# A minibinder for a propanediol utilization protein

The target is a propanediol utilization protein from Oscillospiraceae.

Target sequence: MAMVQEIRKPLIHFYHAPQADRRLLREVELGMEEEGIPWKLSQEEGGHALELAWEAAKSSNLEVGIGADSQELVLHYNKLEMAQPLFRISAQAGAAQARALGANAARLVKKLPLKALDGR

Starting binder sequence: SKIRRRQVRELNRIAERAGELVEGVTPEAVEELKSYFSKLEDSSLPLVLSKGEYQLSTIERTGSKSAWETMFSFARAEAEEDAAQ

Nothing here is measured: both the structures and the effects on binding are computed predictions.

## Binder helix 4 and its polar neighbours

The binder's T70 only grazes target Q84, P85 and L86. How does predicted affinity change with T to F at position 70?

It falls, and the starting binder remains the parent sequence. The variant has no reliable modelled pose, so its contacts are unknown. A phenyl ring may be too bulky for this spot.

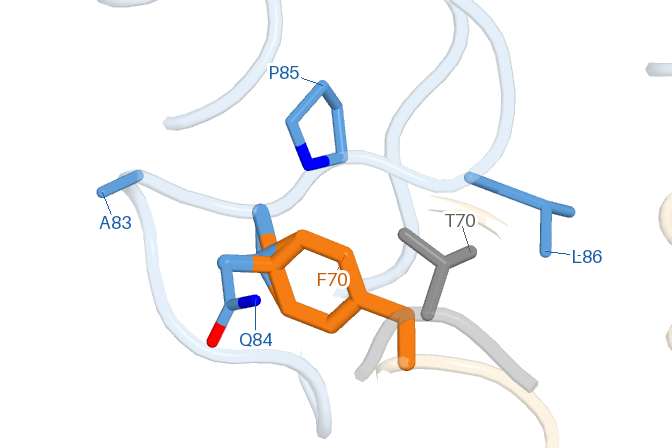
T to F at position 70, with the old side chain in gray, the new one in orange, and target Q84, P85 and L86 in blue. These views use one predicted model apiece and draw its polar contacts as dashes; the discussion ignores those that don't recur across predictions.

The binder's E78 hydrogen-bonds to target Y77 and forms a salt bridge with target K111, which binder D82 just brushes. Is a variant with E to N at position 78 and D to N at position 82 worse at binding than the parent sequence?

Yes, it is predicted to be worse, and it cannot be placed on the target with confidence. Removing two negative charges near a lysine may matter, but this step does not separate the replacements.

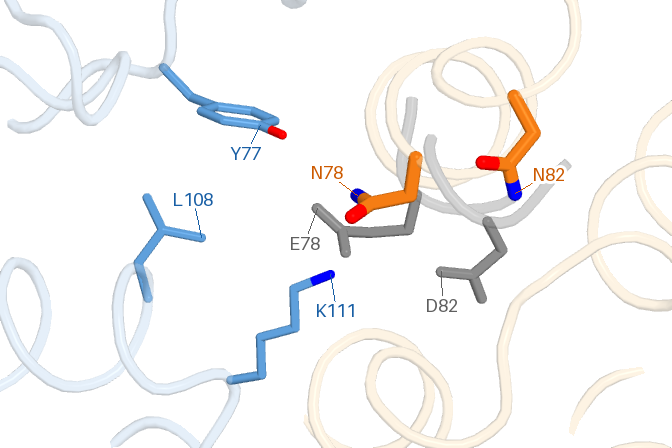
E to N at position 78 and D to N at position 82, near target Y77, L108 and K111.

## The patch around target L108

On binder helix 3, L47 rests against target L108, K111 and L114. Is binding gained or reduced with L to M at position 47?

Predicted binding is gained, by a wide margin, and this variant becomes the parent sequence. M47 keeps those partners and also reaches target L112. Its longer, unbranched side chain probably follows this largely nonpolar surface more closely than leucine can.

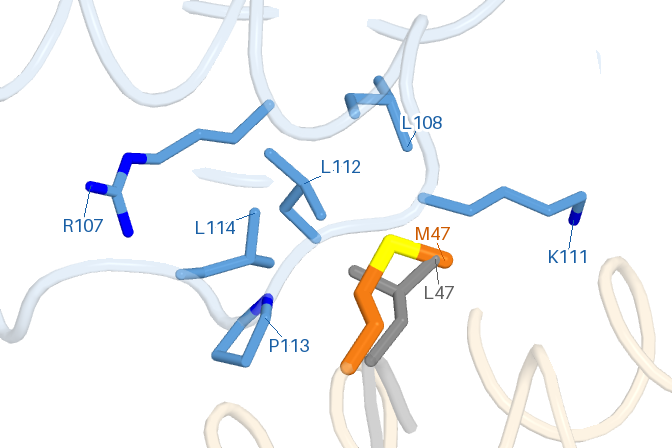
L to M at position 47, among target L108, K111, L112 and L114.

On binder helix 4, F74 nestles among target Y77, L80, L86 and L108. Does F to V at position 74 make a poorer binder than the parent sequence?

Yes, a far poorer one in the prediction, with no dependable pose. Valine is also hydrophobic, but it is probably too short to fill the space the ring occupies.

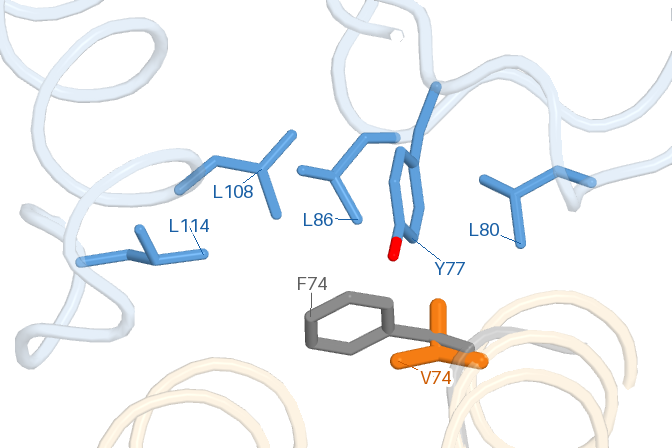
F to V at position 74, facing target Y77, L80, L86 and L108.

## Beside target K79

The binder's small A77 lies against target K79. What happens to predicted affinity with A to E at position 77?

It falls sharply. E77 still lies against K79 but forms no salt bridge. Elsewhere, binder M47 loses target L112 and binder Y54 loses contacts with target A116 and L117, while new ones appear at target G119 and Q84. The larger side chain may nudge the whole binder out of its close fit.

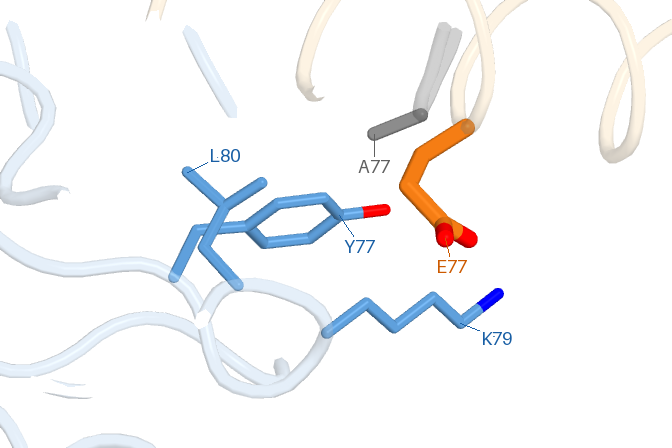
A to E at position 77, beside target Y77, K79 and L80.

One helical turn along, the binder's E81 hydrogen-bonds to target Y77 and leans on target K79. Is binding worse with E to F at position 81?

Yes, it is predicted to be much worse, and no trustworthy pose emerges. Phenylalanine cannot accept that hydrogen bond, and it probably suits the lysine-flanked site less well than a carboxylate does.

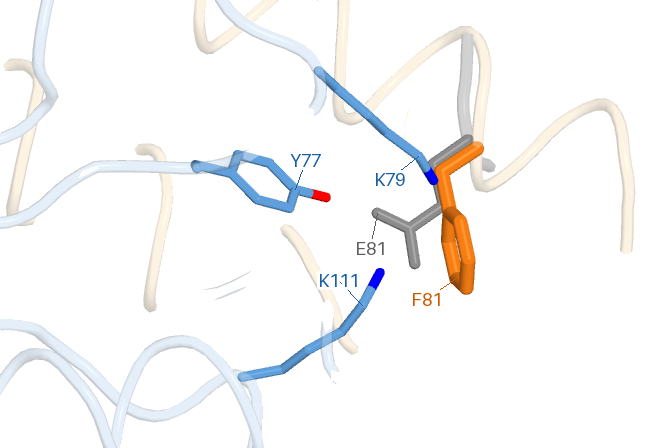
E to F at position 81, near target Y77, K79 and K111.

## The target stretch from K111 to R120

The binder's T58, on helix 3, makes only faint contact with target G119. Does T to I at position 58 strengthen or weaken binding?

It strengthens predicted binding and is carried forward. I58 settles against target R120, plausibly because its larger hydrocarbon surface can cover the nonpolar stem of the arginine.

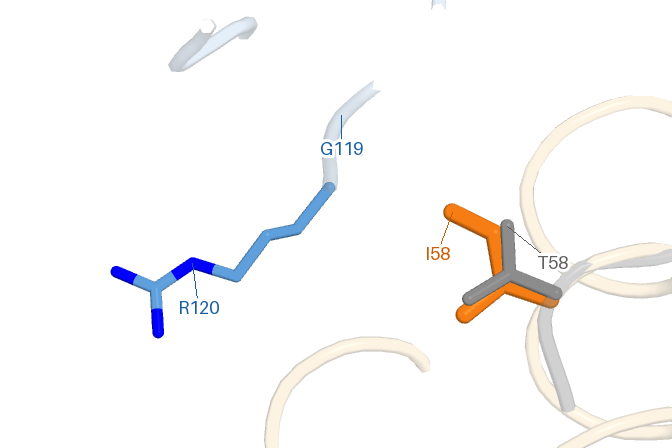
T to I at position 58, next to target G119 and R120.

The binder's P46 sits on target P113, and its M47 on target L108, K111, L112 and L114. Do P to T at position 46 and M to W at position 47 give a poorer binder?

Yes, computed binding is far poorer, and the pose is uncertain. Tryptophan may overfill the methionine's site, or threonine may lose the fit between the proline rings. Neither replacement can be blamed alone.

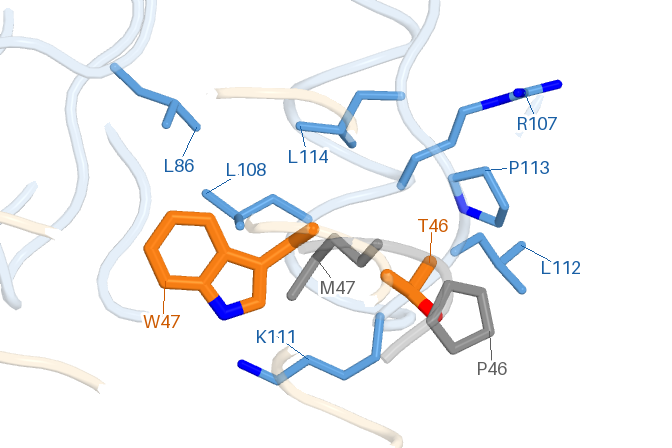
P to T at position 46 and M to W at position 47, with target L108, K111, L112, P113 and L114.

## Helix 4 against target Y77 and Q84

The parent sequence still has E78, with its hydrogen bond to target Y77 and salt bridge to target K111. How does predicted affinity respond to E to I at position 78?

It rises, and I78 joins the parent sequence. The isoleucine presses against Y77, which binder F74 no longer does. Binder E81 also loses a salt bridge to K111 and sits near the like-charged target E63. Nonpolar contact with the tyrosine may outweigh these costs, since exposed polar bonds compete with water and often contribute little.

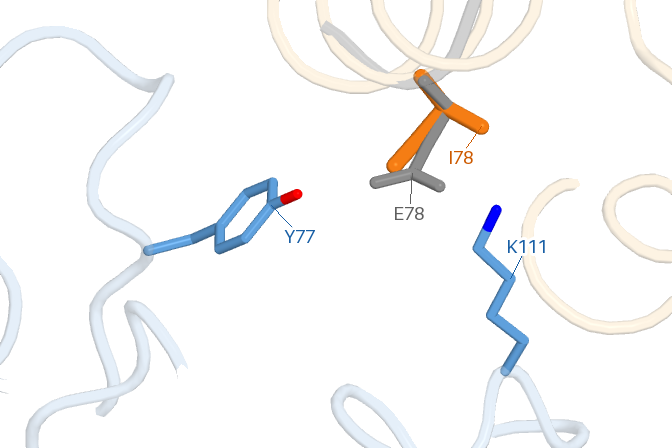
E to I at position 78, beside target Y77 and K111.

The binder's E69 hydrogen-bonds to target Q84, and its D82 now makes the salt bridge with target K111. Is binding gained or reduced with E to D at position 69 and D to I at position 82?

Modelled binding is reduced, so the pair is dropped. The shorter D69 scarcely reaches Q84, and I82 has no lasting contact with the target. Either lost interaction could be responsible.

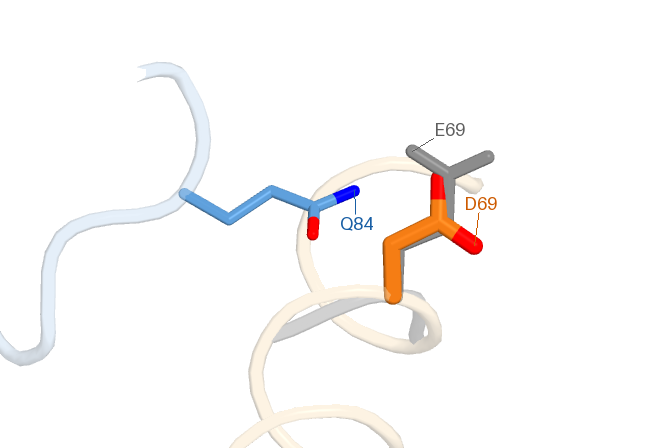
E to D at position 69, near target Q84.

Binder F74 now touches target L80, L86 and L108, while binder I78 covers target Y77. Is a variant with F to Y at position 74 and I to T at position 78 a poorer binder?

Yes, it is expected to be far poorer, and its placement is unresolved. Both replacements bring a hydroxyl into nonpolar packing, which probably carries a cost in shedding water, though their separate shares are unknown.

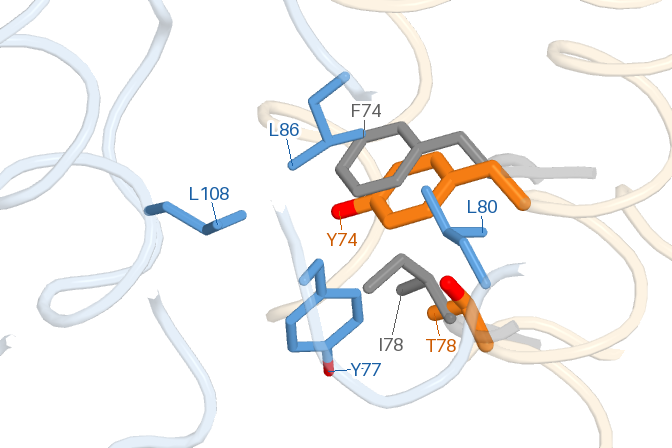
F to Y at position 74 and I to T at position 78, facing target Y77, L80, L86 and L108.

With binder E69 still hydrogen-bonded to target Q84, what does E to N at position 69 do to predicted affinity?

It holds about steady, and the parent sequence is kept. N69 only skims Q84, so the hydrogen bond appears dispensable. This hints that losing D82 was the costlier half of its pairing with D69, although asparagine and aspartate differ in charge.

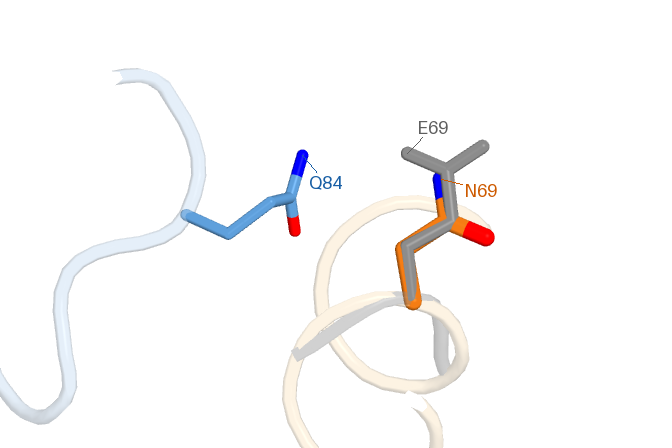
E to N at position 69, near target Q84.

## The face of binder helix 3

The binder's Y54 lies against target F87, A116, L117 and R120 and hydrogen-bonds to the L117 backbone. Is binding worse with Y to W at position 54?

Yes, predicted binding is worse. W54 keeps A116, L117 and the backbone bond but gives up F87 and R120. Binder K51 also loses target L114, while binder T70 gains a hydrogen bond to R120. The broader ring seems to fit less neatly and to disturb its neighbours.

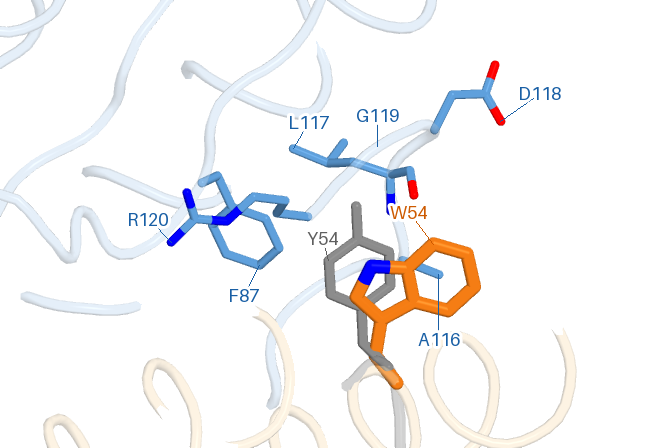
Y to W at position 54, among target F87, A116, L117 and R120.

Binder M47 fills the site formed by target L108, K111, L112 and L114. Is binding gained or reduced with M to Y at position 47?

Predicted binding is greatly reduced, and no convincing pose is found. Together with the tryptophan variant, this step suggests that the site takes a flexible chain more readily than a rigid aromatic ring.

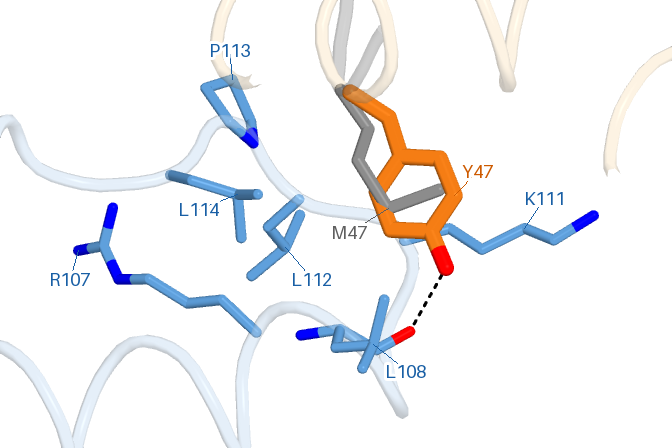
M to Y at position 47, among target L108, K111, L112 and L114.

The binder's S50 tucks against target P113 and L114 and hydrogen-bonds to the L114 backbone, while its S73, on helix 4, lightly touches target L80 and Q84. Do S to F at position 50 and S to I at position 73 make a poorer binder?

Yes, a much poorer one by prediction, and it docks differently. F50 meets target Y77, L80, L86 and L108, the patch otherwise served by helix 4, and I73 lands on target A116. A ring probably cannot fit where S50 sits, though neither replacement is tested alone.

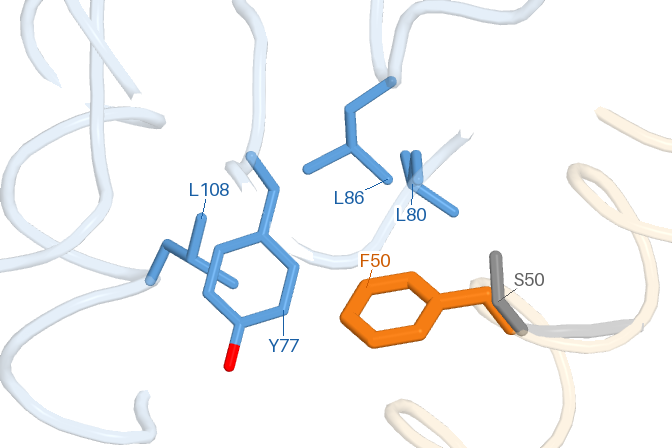
S to F at position 50, with the old binder laid onto the new pose, near target Y77, L80, L86 and L108.

The binder's S43 just brushes target K111, and its Q55 has no consistent target contact. How does predicted affinity change with S to N at position 43 and Q to D at position 55?

It rises, and both replacements are kept. N43 still only brushes K111, and D55 finds no steady partner. Hydrogen bonds from binder Y54 to target L117 and from binder E69 to target Q84 disappear. The contacts do not explain this gain.

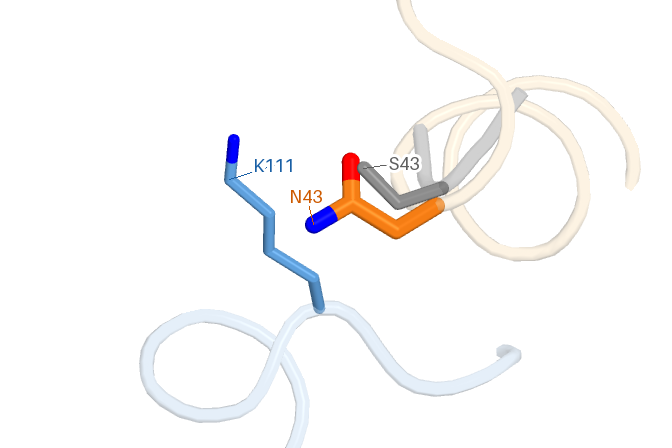
S to N at position 43, near target K111.

## The whole interface

The best design carries N43, M47, D55, I58 and I78. It has a confidently modelled interface and is predicted to bind far better than the starting binder.

Its sequence: SKIRRRQVRELNRIAERAGELVEGVTPEAVEELKSYFSKLEDNSLPMVLSKGEYDLSIIERTGSKSAWETMFSFARAIAEEDAAQ

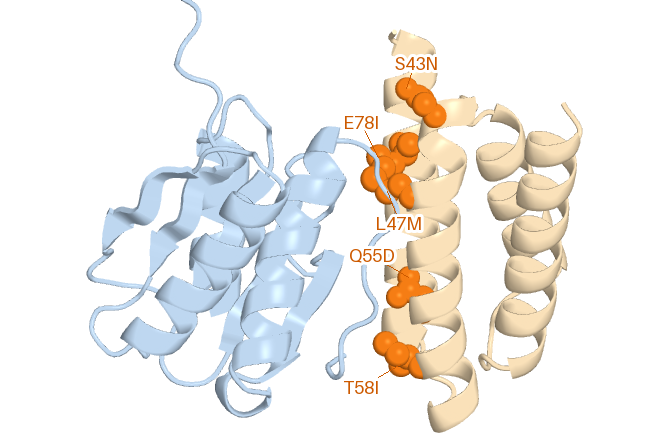
The final complex, with the target in pale blue, the binder in pale orange and side chains that differ from the start as orange spheres.

What does this target want from a binder? The predictions favor well-fitted nonpolar side chains: flexible methionine at position 47 and phenylalanine at 74 against the target's leucines, supported by isoleucines at 58 and 78. Tyrosine is preferred to tryptophan at 54, beside target F87 and L117.

Around these, the predictions favor alanine at 77, glutamate at 81 for target Y77, and probably serine at 50 and aspartate at 82 for the target's L114 backbone and K111. Position 69 tolerates asparagine, and N43 and D55 are supported only as a pair. They argue against aromatic rings at 47, 70, 81 and probably 50, against shrinking position 74, and against a long, charged side chain at 77.